Antibody substitutions against a DUF1349 domain-containing protein

The target is a DUF1349 domain-containing protein from Bacteroidota: MESLNPCSIVEGNNSFQLNANANTDFICKYEEYVKDSASFYYQTKKGDFTMLAKLTSMGGNAFDAAFLMVRQDTRKWIKLAVELGVDQSYNVVSVITDPWSDDANGELLDGNCCWLRISRKNNFFGLHYSLDGKKWRFVRAFGMEMNASISVGFGIQSPKGDNCKGIIEEFSLSNQPVDNFRNGN

The starting antibody Fv, numbered sequentially along each chain: VH: EVQLLESGPELVRLGASVKVSCKASGYTSIFVNIYWVKQSHGKSLEWIGYISYSLLLTSYNQKFKGKATLTVDKSSSTAFMHLNSLTSEDSAVYYCARSEYDVETKKTYFYWGQGTSVTVSS VL: DIVMTQAAPSVPVTPGESVSISCRSSKSLDPSDPLSYLYWFLQRPGQSPQLLIYRFSNRASGVPDRFSGSGSGTAFTLRISKVEAEDVGVYYCMQDNGETVTFGGGTKLDVK

Here is the predicted structure of the unmutated complex.
């Protein structure tokens, strides 16, 4: 695995624990507001895939998040996060950037943890979440033109804070896309 | 099945160095750690250090910092432990061991090499 | 650093009896912490160690049901029911917290 903007990281038997650097984010709001400073650990993946993990975000500041990411470059990426909102509740948040960020709050979480999944079939992507790692629920599906080989992995951010601890458990990357993106199966 | 094959016995002189290899027959997970363990004759197991396969992160027992160096050659699936400045206290059997977590079955596997005897002669 | 202590250097047992082997840590180990693992290994005479128990209480593949691991906090136990002659050897506990790894001193099972 390689890194962009590396942070403090510890590897367990089935997990990684990350601690975000201060004031870090991935976002492209408008011309004068582009952040490319969050930490991202990745592999180069060619072709179709499904990537998933259980993510726990332990930040205390708004927009602190642990996330999965698919990335071609600074202006073309997908971020799927367990993110702390301004109201201090966690959400599944998706951000699609090409070349400007289109972000959306999804499911409000009862805690700070859930399973996230990103699947690619050609230039079609599906985003899902799960509360138990077994039953997958729809977040988004969309077309996005990306290179055959792209960076896929996980990361951590603290856009308004000094740090955010996060845990990435059970990370897996397979060559098989999900059969039906709409229903998550 | 993963099998760990260590390099054969070493007879070395005081002050020399030795490099022990540990070859695996394959891997299927990103969650792989390579442990190195010392066992002096008739004594208990003592952890030297480990190296993570995916990130090449190392952690050492403080006692072995500066003595042991751990590396991995991913292309050959081979881990190495280099011991420098050998003394008679370094005479022992050295094991490599590999932990591996299978995300699909949620099981941890822990494989041990056969051990490499290192004898330091005066 | 976490010290792992196996107070009994050996335990005598008669085949068919049950035995418990104790291991204590100098610091509380939390089974819910994804970085924290407790292992039990058996080293038979003249052999490499083999895994018996991982993550506090999970039996490794191929390990008989007579082996079980339990405990929390600072006190951990390997239980062997209906000991067989082939169970002779030295039993080690080991903790791995993602940063450091520590073995206990070992407990020899003396099967009579």
């Amino acid at each position: 695995m390689e890194s962009l903007n590396p942070c403090s990281i510890v590897e367990g038997n089935n997990s990684f624990q990350l601690n975000a650097n201060a004031n870090t984010d991935f976002i492209c709001k408008y011309e004068e507001y582009v952040k490319d400073s969050a930490s991202f650990y990745y592999q180069t993946k060619k072709g179709d895939f499904t990537m998933l993990a259980k993510l726990t975000s332990m930040g205390g500041n708004a927009f602190d998040a642990a996330f999965l990411m698919v990335r071609q470059d600074t202006r073309k990426w997908i971020k799927l996060a367990v993110e702390l909102g301004v109201d201090q509740s966690y959400n599944v948040v998706s951000v699609i950037t090409d070349p400007w960020s289109d972000d959306a709050n999804g499911e409000l979480l009862d805690g700070n943890c859930c399973w996230l999944r990103i699947s690619r079939k050609n230039n079609f992507f599906g985003l899902h979440y799960s509360l138990d790692g077994k039953k997958w629920r729809f977040v988004r599906a969309f077309g996005m033109e990306m290179n055959a080989s792209i960076s896929v992995g996980f990361g951590i951010q603290s856009p308004k804070g000094d740090n955010c601890k996060g845990i990435i458990e059970e990370f897996s990357l397979s060559n098989q896309p999900v059969d039906n993106f709409r229903n998550g199966n | 099945e993963v099998q760990l094959l260590e390099s054969g016995p070493e007879l070395v002189r005081l002050g020399a160095s030795v490099k022990v290899s540990c070859k695996a027959s394959g891997y299927t997970s990103i969650f792989v750690n390579i442990y190195w363990v010392k066992q002096s004759h008739g004594k208990s197991l003592e952890w030297i250090g480990y190296i993570s396969y995916s990130l090449l992160l190392t952690s050492y027992n403080q006692k072995f910092k500066g003595k042991a160096t751990l590396t991995v050659d991913k292309s050959s699936s081979t881990a190495f432990m280099h011991l420098n400045s050998l003394t008679s206290e370094d005479s022992a059997v050295y094991y490599c061991a590999r932990s591996e977590y299978d995300v699909e079955t949620k099981k941890t596997y822990f494989y041990w090499g056969q051990g490499t005897s290192v004898t330091v002669s005066s | 650093d976490i010290v792992m202590t196996q107070a009994a250097p050996s335990v005598p047992v008669t085949p068919g009896e049950s035995v418990s082997i104790s291991c204590r840590s100098s610091k509380s180990l939390d089974p819910s912490d994804p970085l924290s693992y407790l292992y039990w290994f058996l080293q038979r005479p003249g052999q490499s160690p083999q895994l018996l128990i991982y993550r506090f209480s999970n039996r490794a593949s191929g390990v008989p049901d007579r082996f079980s691991g339990s405990g929390s906090g600072t006190a951990f136990t390997l239980r062997i029911s209906k000991v067989e002659a082939e169970d002779v050897g030295v039993y080690y506990c080991m903790q791995d917290n993602g940063e450091t790894v520590t073995f206990g001193g070992g407990t020899k099972l003396d099967v009579k």

All structures and effects on binding described here are computed predictions, not measurements.

The starting antibody is the first incumbent, the running best on which each design is built and against which it is judged. Heavy-chain S99, in CDR-H3, only grazes target N13. What does S99P do?

Result: It is predicted to diminish binding sharply, so serine stays. The proline rests against target N13, and heavy-chain F31 and N33 gain hydrogen bonds to the target backbone. However, F31 leaves N13, and heavy-chain I30 loses target F16 and F171. Proline's rigid ring may shift the neighboring loops at the expense of hydrophobic packing.

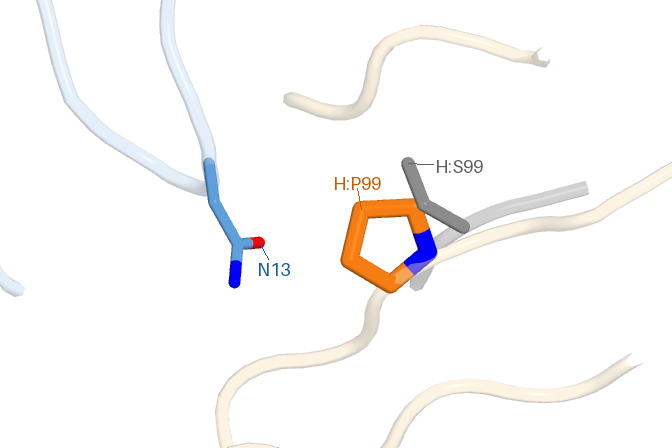
Heavy-chain S99P beside target N13, with the old side chain gray, the new one orange and target residues blue. In every panel, a dashed line is a polar contact in that particular model; a bond that most other predictions lack is treated as absent in the text.

Heavy-chain L56, in CDR-H2, has no consistent contact with the target. How does L56G fare?

Result: This design is far less likely to bind, by the model, and cannot be placed reliably on the target. Direct contacts do not explain this. Glycine may loosen the loop that presents heavy-chain L55 and L57.

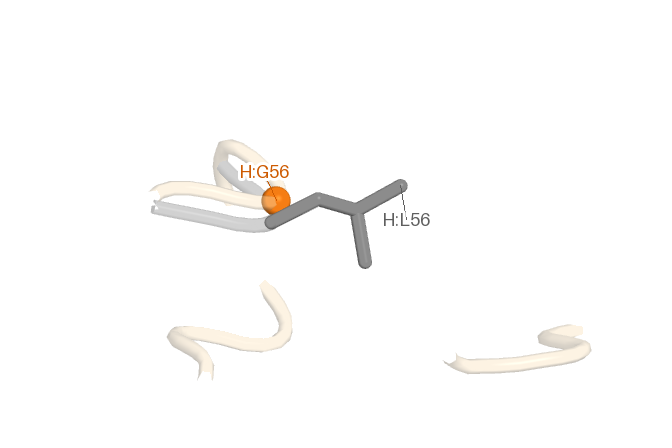
Heavy-chain L56G, with no target residue near enough to draw.

Light-chain P34, in CDR-L1, lies against target I167 and E169. What follows from P34K?

Result: The substitution is expected to hurt badly, and no dependable binding arrangement emerges. Although lysine could in principle pair with target E169, proline's compact shape and restraint on the backbone probably matter more.

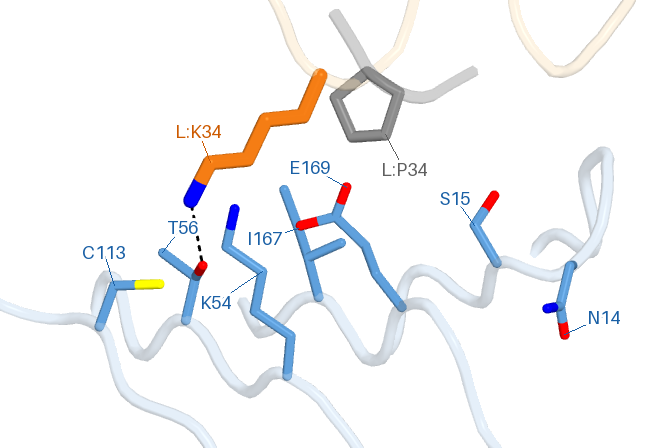
Light-chain P34K near target N14, S15, I167 and E169.

Heavy-chain L55, in CDR-H2, nestles among target M1, I9, F16 and Y41. What happens with L55F?

Result: The design is a much poorer predicted binder. Phenylalanine keeps those partners and reaches target F154, while heavy-chain Y101 loses touch with target N13. The ring may be too bulky to sit here without disturbing the fit elsewhere.

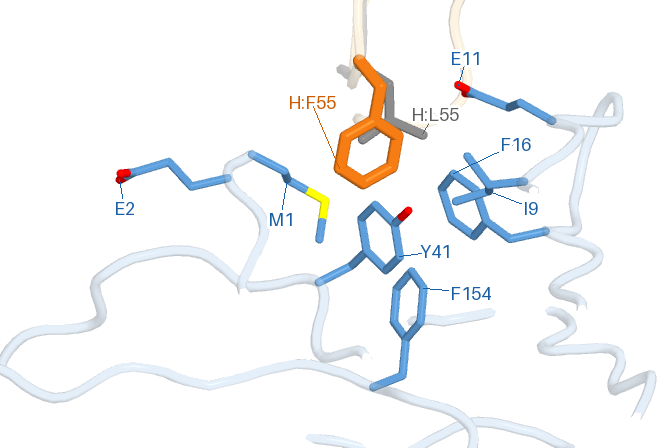
Heavy-chain L55F among target M1, I9, F16, Y41 and F154.

Heavy-chain S52, also in CDR-H2, sits against target E11 and hydrogen-bonds to it. What is the effect of S52L?

Result: It is predicted to be very damaging, leaving the antibody's position on the target uncertain. Leucine cannot supply the hydroxyl's hydrogen bond, and it probably crowds the charged glutamate with nonpolar bulk.

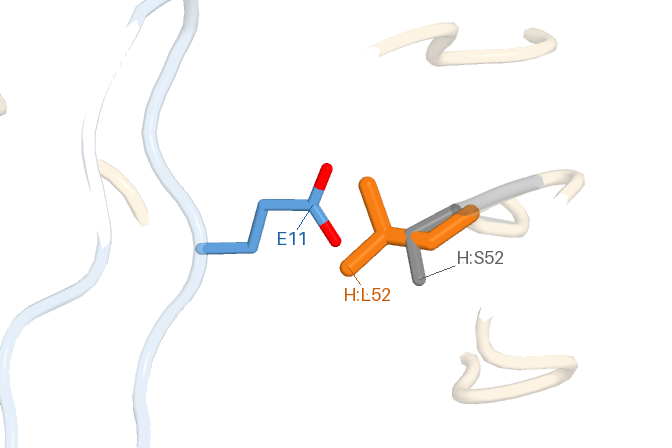
Heavy-chain S52L, overlaid on the incumbent's pose, beside target E11.

Heavy-chain F31, in CDR-H1, covers target N13, N14, S15, F16, E170 and F171. How does F31Q compare?

Result: It is expected to hurt, and phenylalanine stays. Glutamine hydrogen-bonds to the backbone of target G12 and still meets N13, N14 and F16, but gives up S15, E170 and F171. Heavy-chain N33 and Y35 gain hydrogen bonds to target N13, while heavy-chain I30 loses target F16 and heavy-chain Y101 loses target N13. The new polar bonds apparently cannot replace a broad aromatic face.

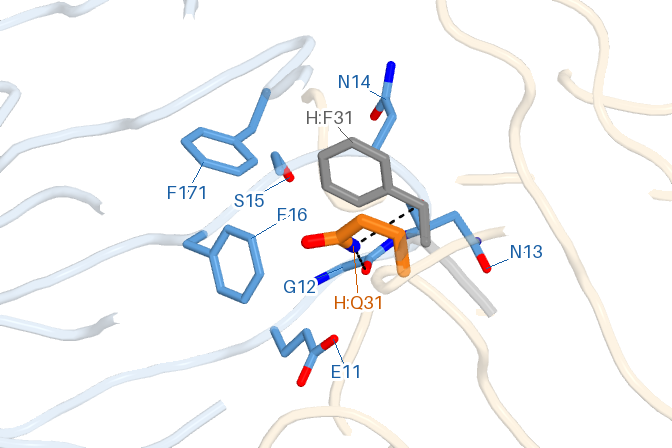
Heavy-chain F31Q with target E11 through F16 and F171.

Light-chain G98, in CDR-L3, brushes target V10 and E11. What does G98Q bring?

Result: Predicted binding is about the same, and the incumbent stands. Glutamine settles against target G12, but light-chain P34 comes away from target I167 and E169. The gain and loss may cancel.

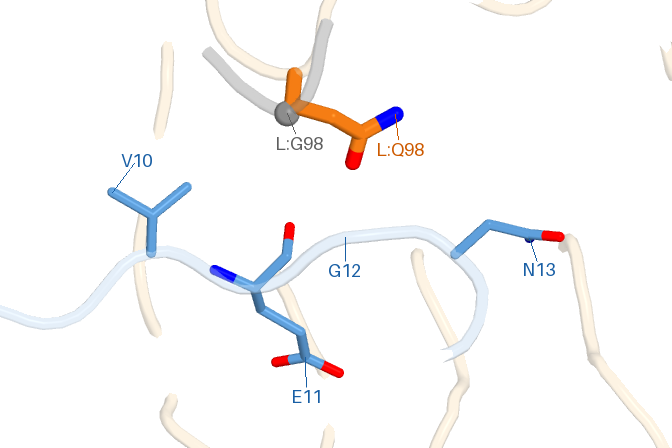
Light-chain G98Q beside target V10, E11, G12 and N13.

Light-chain 98 thus remains glycine, and in CDR-H3, heavy-chain V103 leans on target E170. What comes of V103Y?

Result: By the model, the design is much less likely to bind, and it finds no convincing placement. Tyrosine may be too large beside target E170, which heavy-chain Y101 and K106 also engage through a hydrogen bond and a salt bridge.

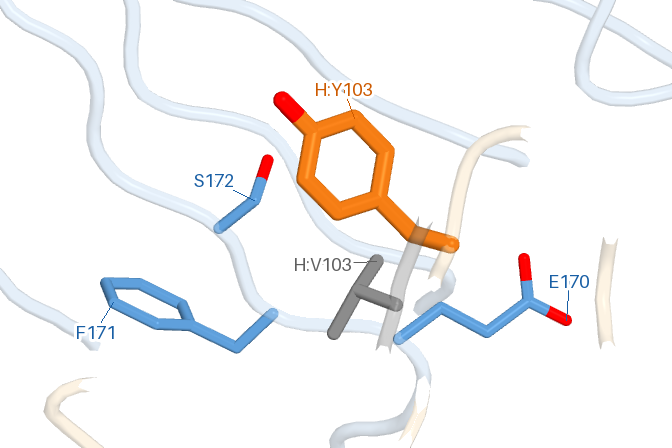
Heavy-chain V103Y near target E170, F171 and S172.

Light-chain G98 still makes only glancing contact with target V10 and E11. What does G98A do?

Result: It is predicted to boost binding, and this design becomes the incumbent. Alanine lightly touches target V10, E11 and G12, and the backbone of light-chain P34 gains a hydrogen bond to target S15. A methyl group may steady the loop without displacing P34, as the longer glutamine seems to do.

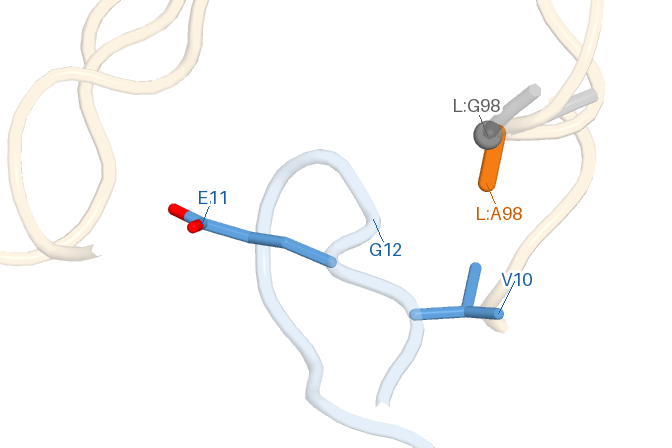
Light-chain G98A beside target V10, E11 and G12.

Light-chain Y37, in CDR-L1, rests on target N13. With light-chain G98A in place, how does Y37A fare?

Result: It is predicted to be tolerated, with no clear gain, so tyrosine is kept. Alanine makes no lasting target contact, which suggests that the ring contributes little here.

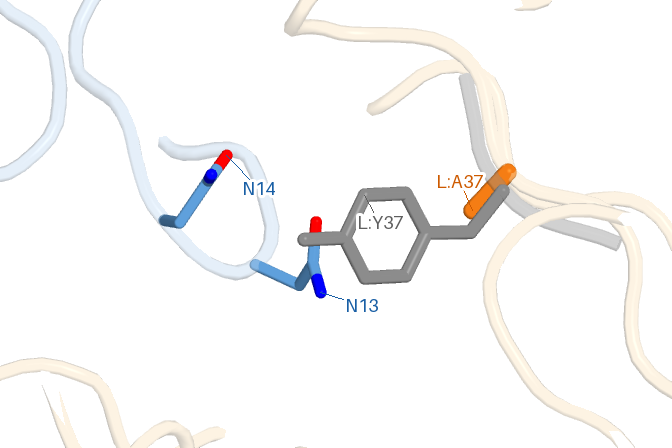
Light-chain Y37A near target N13 and N14.

Heavy-chain N33, in CDR-H1, just skims target E11, G12 and N13. What is the effect of N33K?

Result: It is expected to help, and the new incumbent carries it along with light-chain G98A. Lysine lies along target E11 and G12 and hydrogen-bonds to the E11 backbone, although heavy-chain L55 loses target I9. Its reach probably closes a gap that asparagine leaves. The positive charge may suit this acidic spot, but no salt bridge appears.

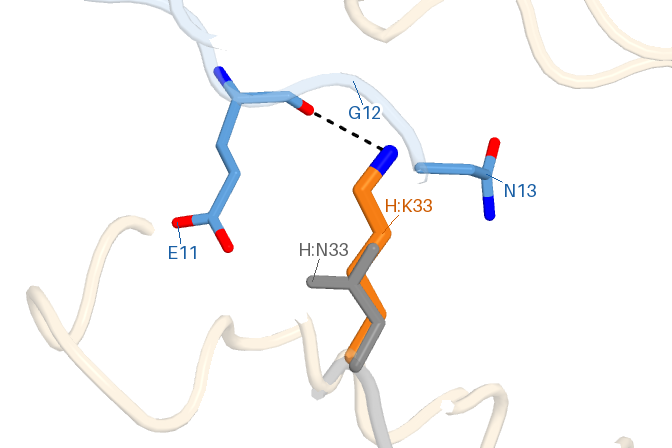
Heavy-chain N33K beside target E11, G12 and N13.

Light-chain L35, in CDR-L1, now touches target Q17. What follows from L35F?

Result: The design is about as likely to bind, by the model, and leucine stays. Phenylalanine spreads across target V10, E11, G12, S15, F16, Q17 and I167. Heavy-chain L55 regains target I9, while light-chain P34 loses target I167. There seems to be room for a ring, but the contacts do not explain why the wider coverage earns nothing.

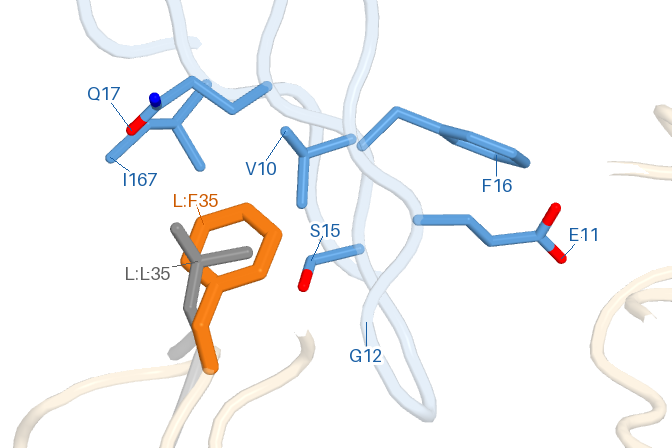
Light-chain L35F among target V10, E11, G12, S15, F16, Q17 and I167.

Light-chain R55, in CDR-L2, makes marginal contact with target N14. What happens with R55S?

Result: It is expected neither to help nor to hurt, and is not adopted. Serine has no regular target partner. Heavy-chain S52 stops pressing against target E11 but keeps its hydrogen bond. The arginine is probably peripheral.

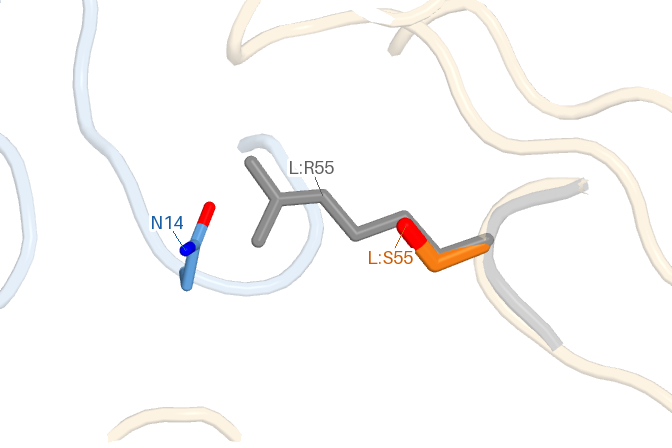
Light-chain R55S near target N14.

Light-chain Y39, in CDR-L1, hydrogen-bonds to target N13 in the incumbent. How does Y39N compare?

Result: Predicted binding is essentially unchanged, so the incumbent remains. The shorter asparagine falls out of steady contact, and heavy-chain K33 loses both its hydrogen bond to the target E11 backbone and its contact with G12. These losses cost surprisingly little, which cautions against crediting that bond alone for lysine's predicted benefit.

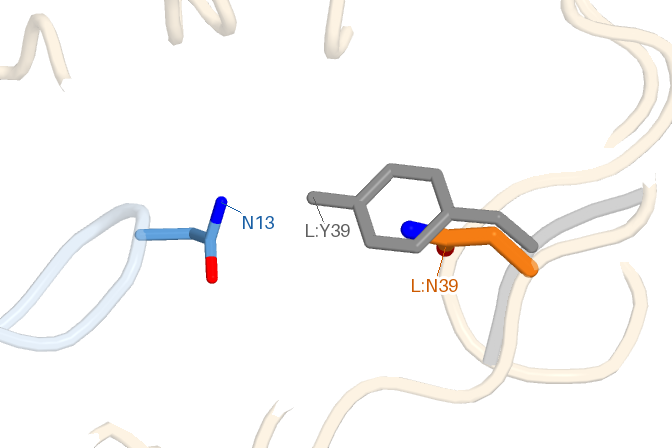
Light-chain Y39N near target N13.

The best design overall combines light-chain G98A and heavy-chain N33K. It is a far better predicted binder than the start, with a confidently modelled interface.

Its sequence is: VH: EVQLLESGPELVRLGASVKVSCKASGYTSIFVKIYWVKQSHGKSLEWIGYISYSLLLTSYNQKFKGKATLTVDKSSSTAFMHLNSLTSEDSAVYYCARSEYDVETKKTYFYWGQGTSVTVSS VL: DIVMTQAAPSVPVTPGESVSISCRSSKSLDPSDPLSYLYWFLQRPGQSPQLLIYRFSNRASGVPDRFSGSGSGTAFTLRISKVEAEDVGVYYCMQDNAETVTFGGGTKLDVK

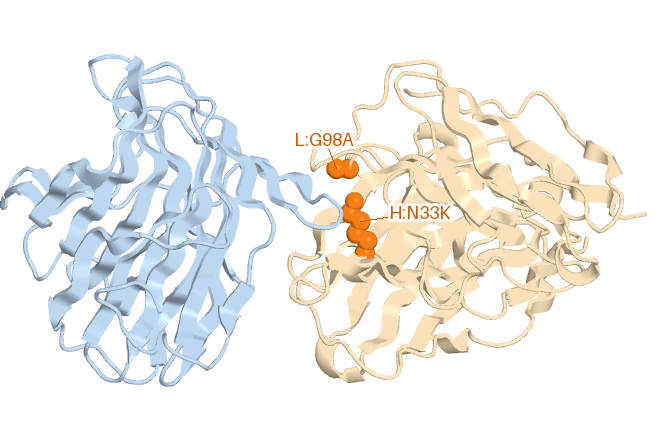
The final complex, with the target pale blue, the binder pale orange and the side chains of heavy-chain N33K and light-chain G98A as orange spheres.

The predictions favor a binder that grips the target's strand and turn from I9 to Q17, together with the neighboring stretch from I167 to S172. In the heavy chain, they favor aromatic F31 across target N13 to F16 and F171, leucine at 55 against target M1, F16 and Y41, and small, polar S52 and long K33 at target E11. At target E170 they favor compact heavy-chain V103, accompanied by the hydrogen bond of Y101 and the salt bridge of K106, though those two are untested. In the light chain, they favor P34 against target I167 and E169 and a small alanine at 98. Light-chain 35, 37, 39 and 55 each tolerate the substitution tried.

The predictions argue against extra bulk at heavy-chain 52, 55 and 103, glutamine at heavy-chain 31, and lysine at light-chain 34. They also disfavor heavy-chain L56G and S99P, which probably alter loop shape. Added contacts alone do not ensure better predicted binding, and both substitutions that are expected to help fall where the original residue only grazes the target's V10 to N13 segment.